# Side-chain chemistry at a nanobody interface with Alba

An exposed β-strand poses a double problem for a binder. Its backbone offers hydrogen bonds only to a precisely aligned partner, while the surrounding side chains mix charge with hydrophobic surface. The site considered here, on the DNA/RNA-binding protein Alba, combines such a strand with neighbouring loops and a helix. All structures and binding effects described are computed predictions, not experimental measurements.

Target sequence: MAENADVIFVGNKPPMSYVLAIITSLSSGKINEITLKARGQAITTAVDVAEITRNRFIKELQVSKIAIGTTEMPPREGENKSRMVSTMEITLTKQV

Starting nanobody (VHH): QVQLVESGGGVVQPGRSLRLSCAASGSTFNIQAMGWYRQAPGKQRELVASISVGSGSTNYADSVKGRFTISRDNSKNTMYLQMNSLKPEDTAVYYCYADKLIILPDDVKVEVRYWGQGTQVTVSS

In silico complex, binder last:
Amino acid sequence: MAENADVIFVGNKPPMSYVLAIITSLSSGKINEITLKARGQAITTAVDVAEITRNRFIKELQVSKIAIGTTEMPPREGENKSRMVSTMEITLTKQV
Amino acid sequence: QVQLVESGGGVVQPGRSLRLSCAASGSTFNIQAMGWYRQAPGKQRELVASISVGSGSTNYADSVKGRFTISRDNSKNTMYLQMNSLKPEDTAVYYCYADKLIILPDDVKVEVRYWGQGTQVTVSS
Repeated sequence: MAENADVIFVGNKPPMSYVLAIITSLSSGKINEITLKARGQAITTAVDVAEITRNRFIKELQVSKIAIGTTEMPPREGENKSRMVSTMEITLTKQV
Repeated sequence: QVQLVESGGGVVQPGRSLRLSCAASGSTFNIQAMGWYRQAPGKQRELVASISVGSGSTNYADSVKGRFTISRDNSKNTMYLQMNSLKPEDTAVYYCYADKLIILPDDVKVEVRYWGQGTQVTVSS
């Protein structure tokens, strides 16, 4: 793993997969900030991931920004109209 | 790894134009977006313009709307910023960036942002 993530896209994997990605990226010392991006039902997972990471693994992390929004997604199969889906971005910053 | 090289900066009089270029090389597969930030002395780095590689959608800071145009050559990993009607307040170091999508083991999708070294733009009479 030669890359330090700036953004993690939270989807349908177990929360610990995302927690591990956060830990790995921040443990390099090259970055102090990472953003979780989630849509729809993954928003709950993103909050869980942020809280697990802060409370159990990296106590000096703080939530420095939360942004919410809406994005348009392609129609489901068999539908004519796109659908609007809630979004959330959670930025975690490593406190000195 | 992605390397970004800016060019096209310089010193110009107010009201004139400059065109910045940003060439991406190296592992440029899965670049999703590119754009420009600028940083004036004593100020925080601010977003100027961005372009989505897939859709071509653009976004601009309010301070440059109508004056600056971002574009990308579809056949190359090169992005441009056309800066018209330049003002002294546009004076800054301009940095290009590229966001690359990477899939980690366990199929976790992440994005890594790469930065160029910057090119100076100075607008003075």

Numbering is sequential along each chain rather than by antibody convention. In the starting model, the binder's third complementarity-determining region (CDR3) lies along the strand, with Lys109 and Glu111 pairing through their backbones with target Phe9, Val7 and Asp6. Mutations lie in CDR3 unless stated otherwise, and each round starts from, and is compared with, the best design so far.

## Round 1: L101Y, D106N and R113P

The predicted interaction between the target and the L101Y/D106N/R113P variant suffers greatly. Originally, binder Leu101 rests against target Phe9, Asp106 grazes target Lys13 and Ser17, and Arg113 makes a backbone hydrogen bond to target Asp6. The variant cannot be placed reliably. Proline, lacking an amide hydrogen, may disrupt that bond, although its effect is not isolated.

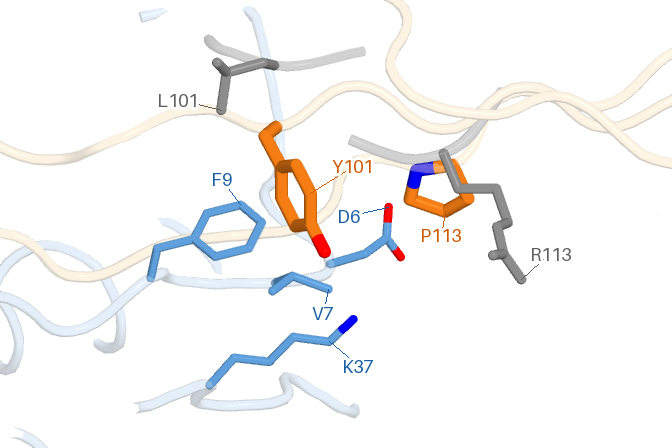
L101Y and R113P overlaid on the earlier pose, with old side chains gray, new ones orange, and target Asp6, Val7, Phe9 and Lys37 blue. In every panel, a dashed line is a polar contact in that particular model; a bond that most other predictions lack is treated as absent in the text.

## Round 2: P105L

With P105L, predicted affinity worsens. Binder Pro105 has no persistent target contact and the variant's placement is uncertain, so contacts do not explain the loss. Proline's rigid ring may help to shape the loop.

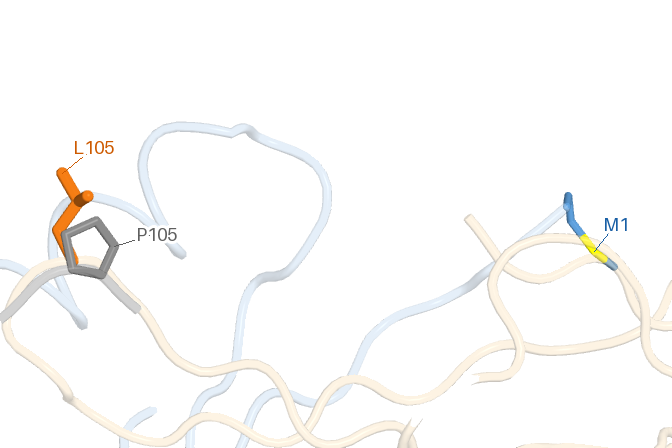
P105L with target Met1.

## Round 3: V110F, V112L and Y114W

The V110F/V112L/Y114W variant's modelled grip is much looser than before. Binder Val110 originally sits against target Ala5 and Ile8, Val112 meets target Asn4, and Tyr114 hydrogen-bonds to target Glu3. Every replacement is larger and no dependable binding geometry emerges, which suggests crowding.

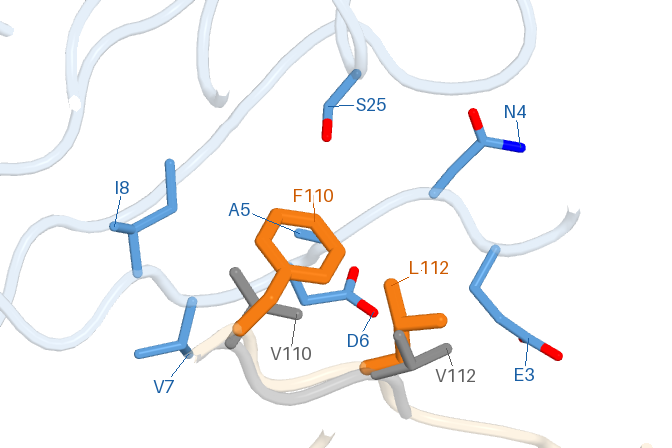
V110F and V112L overlaid on the earlier pose, with target Glu3 through Ile8 and Ser25.

## Round 4: I102M, V110W and R113Y

Consider I102M, V110W and R113Y: computed affinity is sharply lowered. The earlier contacts of binder Ile102 with target Glu3, Val110 with target Ala5 and Ile8, and Arg113 with target Asp6 give way to an unresolved interface. Tryptophan may be too bulky beside the strand, but the other mutations could also contribute.

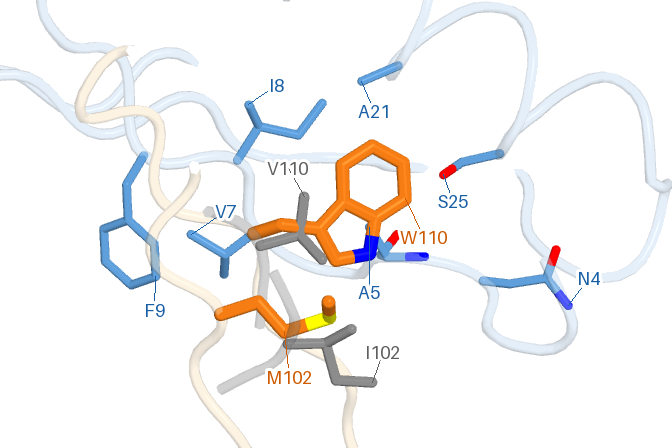
V110W and I102M overlaid on the earlier pose, with target residues including Ala5, Ile8 and Ala21.

## Round 5: I102A

Carrying I102A, the nanobody is predicted to bind more strongly, and it becomes the best design so far. Whereas isoleucine lies against target Glu3, alanine only brushes it, and binder Leu104 gains contact with Ala21 on the target helix. Trimming a hydrophobic group beside a carboxylate may let the loop settle against a more suitable, nonpolar surface.

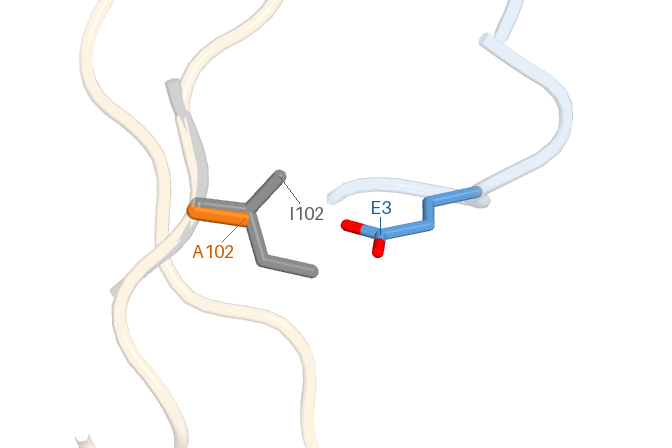
I102A with target Glu3.

## Round 6: K100R

The predicted interaction is essentially unaffected by K100R, so the I102A design stands. Binder Lys100 has no lasting target contact, while Arg100 forms a salt bridge with target Glu3. The cost of stripping water from both charges may offset their attraction.

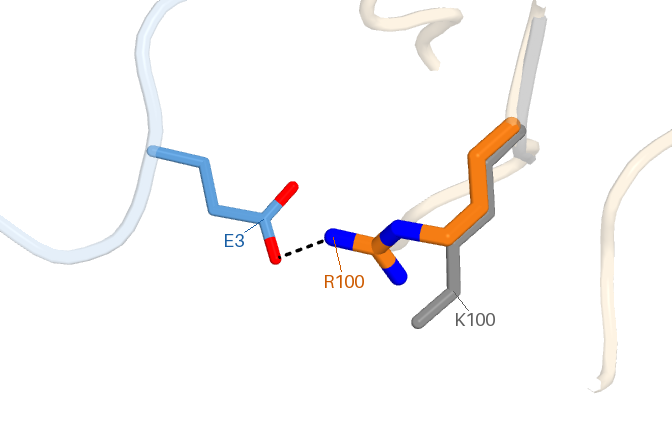
K100R with target Glu3.

## Round 7: L101N, P105I and V108A

With L101N, P105I and V108A, predicted affinity worsens greatly, and the binder finds no clear position. Beforehand, binder Leu101 contacts target Phe9 and Val108 contacts target Ser17 and Tyr18, while Pro105 has no regular partner. Polar asparagine and small alanine plausibly sacrifice packing against the aromatic residues, and losing proline may compound this.

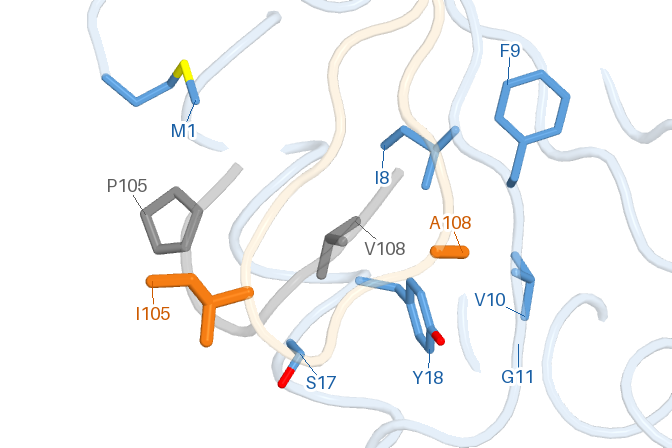
P105I and V108A overlaid on the earlier pose, with target residues including Phe9, Ser17 and Tyr18.

## Round 8: P105S, D106I and Y114A

The P105S/D106I/Y114A variant's computed grip is far looser. In the best design so far, binder Asp106 lies against target Ser17 and hydrogen-bonds to it, Tyr114 only skims target Glu3, and Pro105 makes no sustained contact. Isoleucine's side chain cannot hydrogen-bond, which may contribute, but the variant's interface is too uncertain to tell.

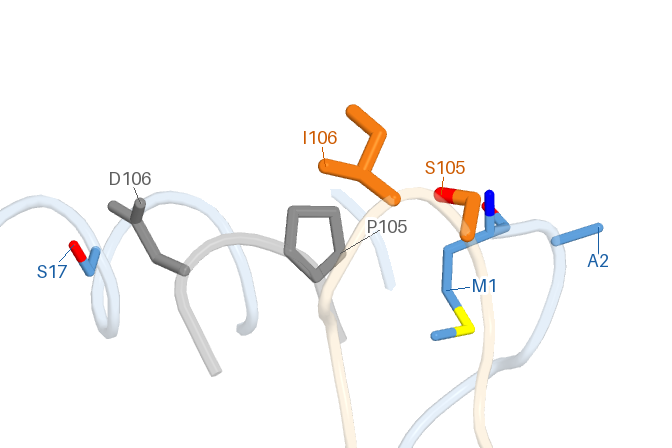
D106I and P105S overlaid on the earlier pose, with target Met1, Ala2 and Ser17.

## Round 9: I103P

Relative to the best design so far, I103P greatly lowers predicted affinity and leaves the binding mode undefined. Binder Ile103 has no stable target contact to lose. The cause may instead be conformational, since proline restricts the angles available to the backbone.

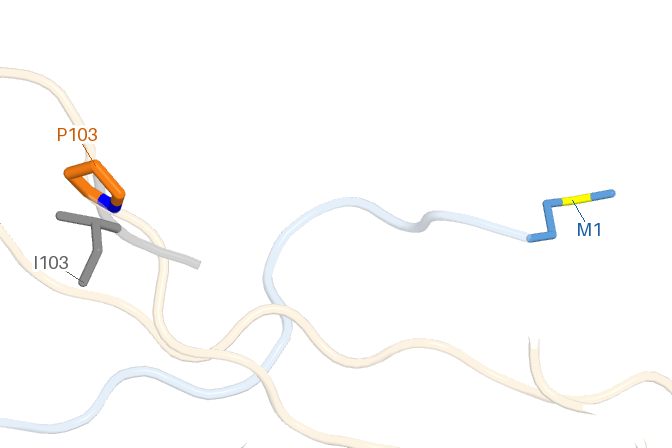
I103P with target Met1.

## Round 10: E111D

Carrying E111D, the nanobody is expected to be a much weaker binder. Its Glu111 pairs with the backbone of target Asp6 and Val7 and lies against Val7 and Phe9, whereas the aspartate variant cannot be positioned with confidence. Charge is conserved, so the shorter side chain may offer too little nonpolar surface, or favor a strand conformation less.

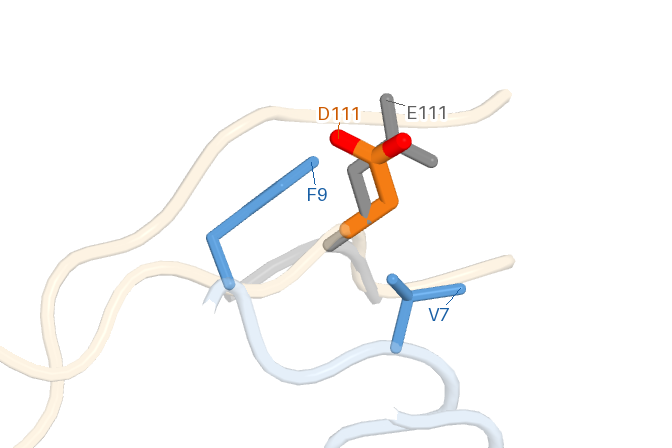
E111D overlaid on the earlier pose, with target Val7 and Phe9.

## Round 11: I103D, D107E and V110F

The modelled interaction suffers severely with I103D, D107E and V110F, and no reliable complex results. Previously, binder Ile103 has no consistent partner, Asp107 lightly touches target Lys13, and Val110 fits against target Ala5 and Ile8. Bulk at position 110 is again a possible cause, alongside the new charge at 103.

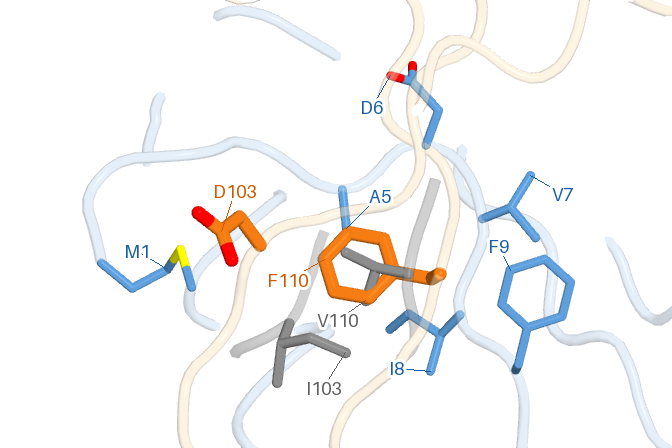
V110F and I103D overlaid on the earlier pose, with target Met1 and Ala5 through Phe9.

## Round 12: L104F, D106N and V110M

With L104F, D106N and V110M, computed affinity worsens markedly. The mutations alter binder Leu104 at target Ala21, Asp106 at target Ser17, and Val110 at target Ala5 and Ile8, and the new contacts cannot be established. Positions 104 and 110 remain hydrophobic, so their shape, or the charge lost at 106, may matter.

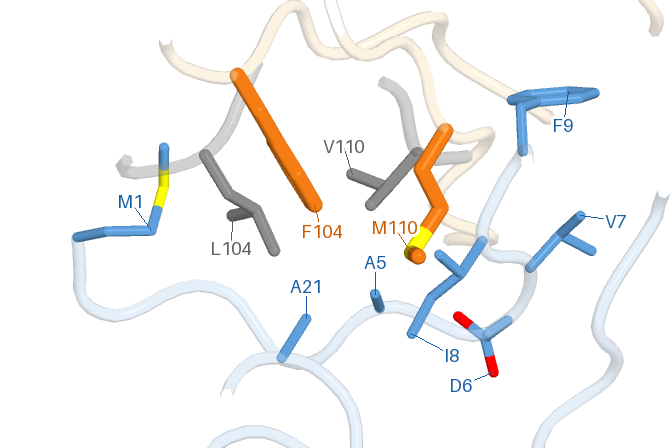
V110M and L104F overlaid on the earlier pose, with target residues including Ala5, Ile8 and Ala21.

## Round 13: V108K, V110R and E111I

The V108K/V110R/E111I variant's predicted grip is much looser, with no settled orientation. Beforehand, binder Val108 meets target Ser17 and Tyr18, Val110 meets target Ala5 and Ile8, and Glu111 pairs with the strand. Long, charged side chains probably suit the valines' packing sites poorly, while the effect of E111I cannot be separated.

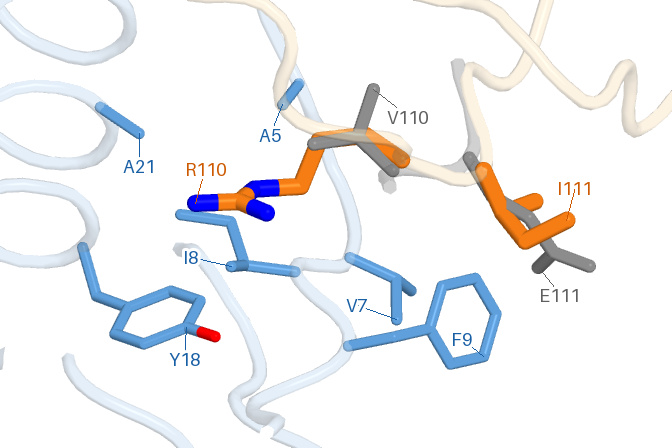
E111I and V110R overlaid on the earlier pose, with target residues including Ala5, Val7, Ile8 and Phe9.

## Round 14: L104A

Consider L104A: modelled affinity is greatly lowered. Binder Leu104 reaches target Ala21, but the alanine variant has no well-defined placement. A methyl group is probably too short to preserve this hydrophobic contact with the helix.

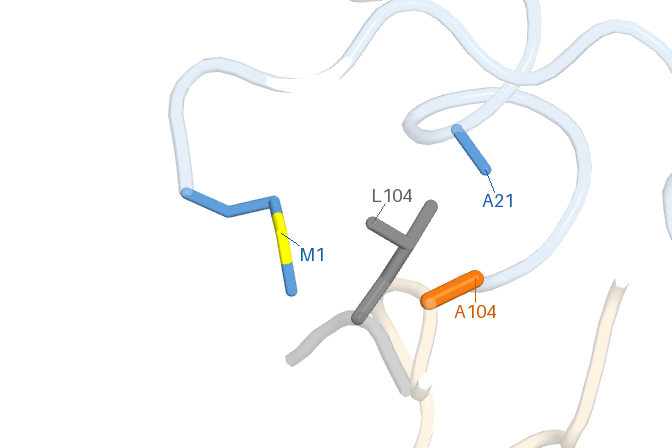
L104A overlaid on the earlier pose, with target Met1 and Ala21.

## Round 15: K100R, I103V and Y114H

Carrying K100R, I103V and Y114H, the nanobody is predicted to bind more strongly, and all three join I102A. Binder Arg100 gains the salt bridge to target Glu3, position 103 still lacks steady contact, and His114 loses tyrosine's faint contact with Glu3. Because K100R alone changes little, the gain seems to require at least one of its companions, for reasons the contacts do not reveal.

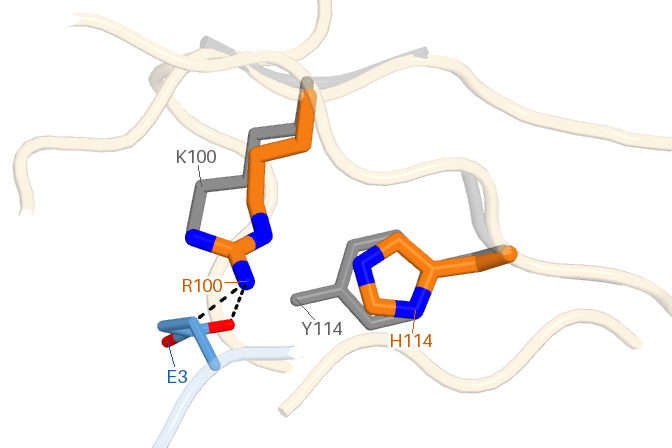
K100R and Y114H with target Glu3.

## Round 16: T28I, F29S and E111I

The predicted interaction benefits from T28I, F29S and E111I, which are carried forward. Binder positions 28 and 29, in CDR1, have no persistent target contact before or after. Ile111 retains the backbone bonds to target Asp6 and Val7 and the packing against Val7 and Phe9. A hydrophobic, strand-favoring isoleucine plausibly suits that surface better than glutamate, although indirect CDR1 effects remain possible.

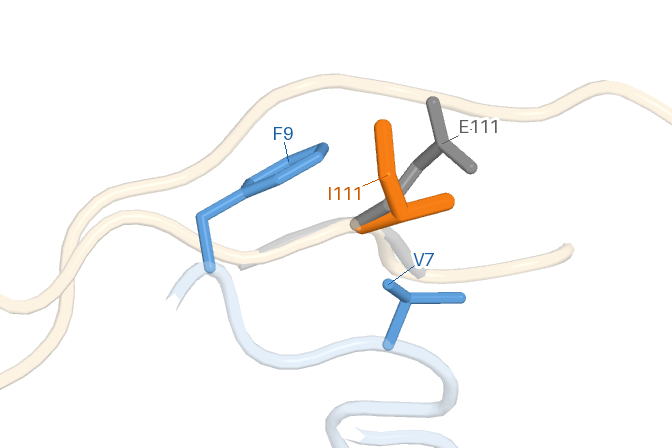
E111I with target Val7 and Phe9.

## Round 17: R100V, L104W and I111T

With R100V, L104W and I111T, predicted affinity worsens steeply and the complex becomes uncertain. Valine cannot reproduce binder Arg100's salt bridge to target Glu3. Tryptophan may crowd Leu104's site, now against target Glu3 and Ala21, while threonine would bring a hydroxyl to target Val7 and Phe9. Any of these could be responsible.

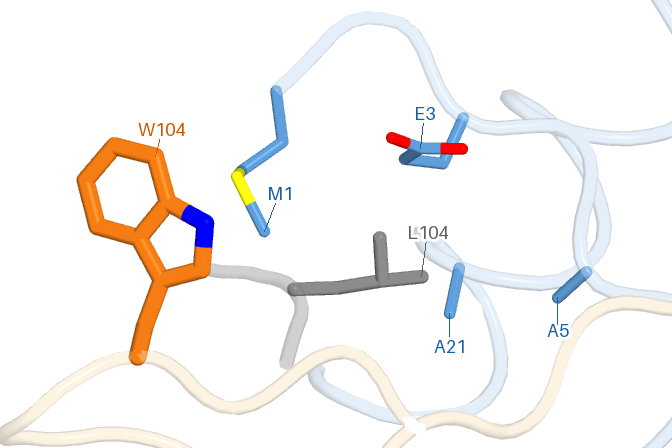
L104W overlaid on the earlier pose, with target Met1, Glu3, Ala5 and Ala21.

## Round 18: V108R, I111V and V112L

The V108R/I111V/V112L variant's modelled grip is far looser. Before mutation, binder Val108 contacts target Ser17 and Tyr18, Ile111 covers target Val7 and Phe9, and Val112 meets target Glu3 and Asn4. Afterwards, no arrangement is trustworthy. As in round 13, a long cation at 108 is a plausible but unisolated cause.

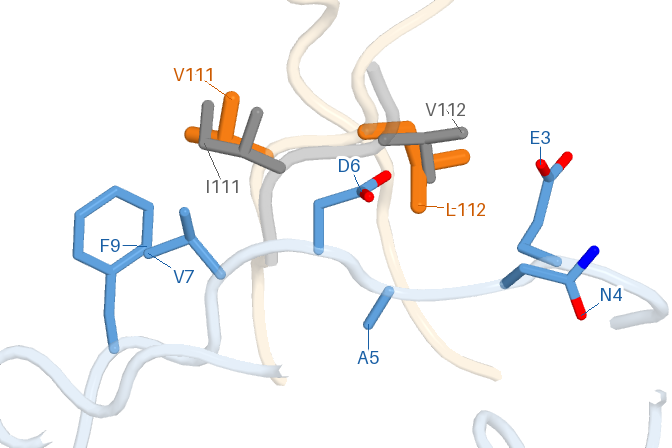
I111V and V112L overlaid on the earlier pose, with target Glu3 through Val7 and Phe9.

## Round 19: P105V, K109D and I111L

Together, P105V, K109D and I111L greatly lower computed affinity and are not retained. Binder Val105 gains contact with target Leu20, Asp109 keeps the backbone bond to target Phe9 and adds packing there, and Leu111 preserves isoleucine's contacts. These contacts do not explain the loss, which might reflect altered loop shape, charge reversal or weaker strand preference.

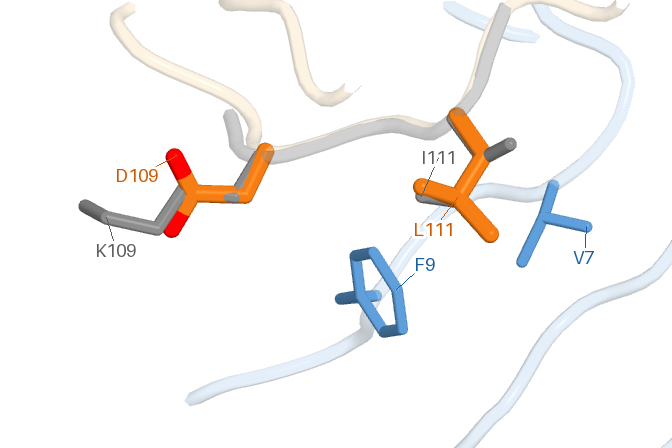
I111L and K109D with target Val7 and Phe9.

## What the predictions favor

The best design overall comes from round 16 and carries T28I, F29S, K100R, I102A, I103V, E111I and Y114H. It is predicted to bind far better than the starting nanobody, through a confidently modelled interface.

Final sequence: QVQLVESGGGVVQPGRSLRLSCAASGSISNIQAMGWYRQAPGKQRELVASISVGSGSTNYADSVKGRFTISRDNSKNTMYLQMNSLKPEDTAVYYCYADRLAVLPDDVKVIVRHWGQGTQVTVSS

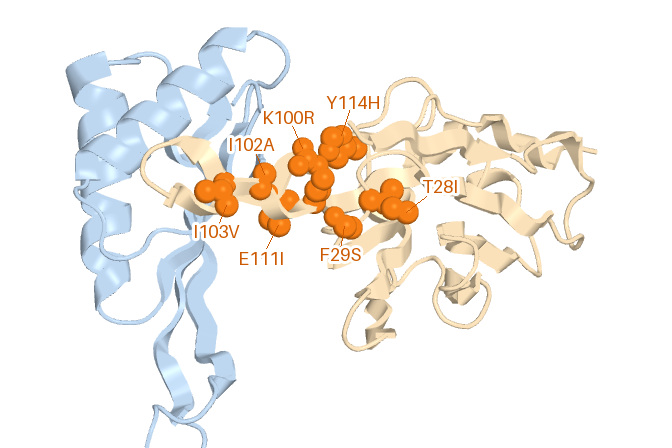
The final complex, with the target pale blue, the binder pale orange and side chains that differ from the start as orange spheres.

The predictions favor a CDR3 that makes backbone hydrogen bonds to the target strand through binder positions 109, 111 and 113, surrounded by aliphatic side chains of suitable size. Leu101 and Ile111 cover target Phe9, with Ile111 also meeting Val7, while Val110 fits target Ala5 and Ile8, and Val112 meets target Glu3 and Asn4. Binder Leu104 and Val108 reach the target helix at Ala21 and at Ser17 and Tyr18, respectively, and small alanine is preferred to isoleucine at 102. Polar contacts link binder Arg100 to target Glu3, Asp106 to target Ser17, and Asp107 to target Lys13, although an added salt bridge need not improve predicted binding.

The predictions disfavor alanine at binder position 104, aspartate at 111, proline at 103 and leucine in place of Pro105. Larger residues at 110 and positive charges at 108 also appear best avoided, though that evidence comes only from combined mutations.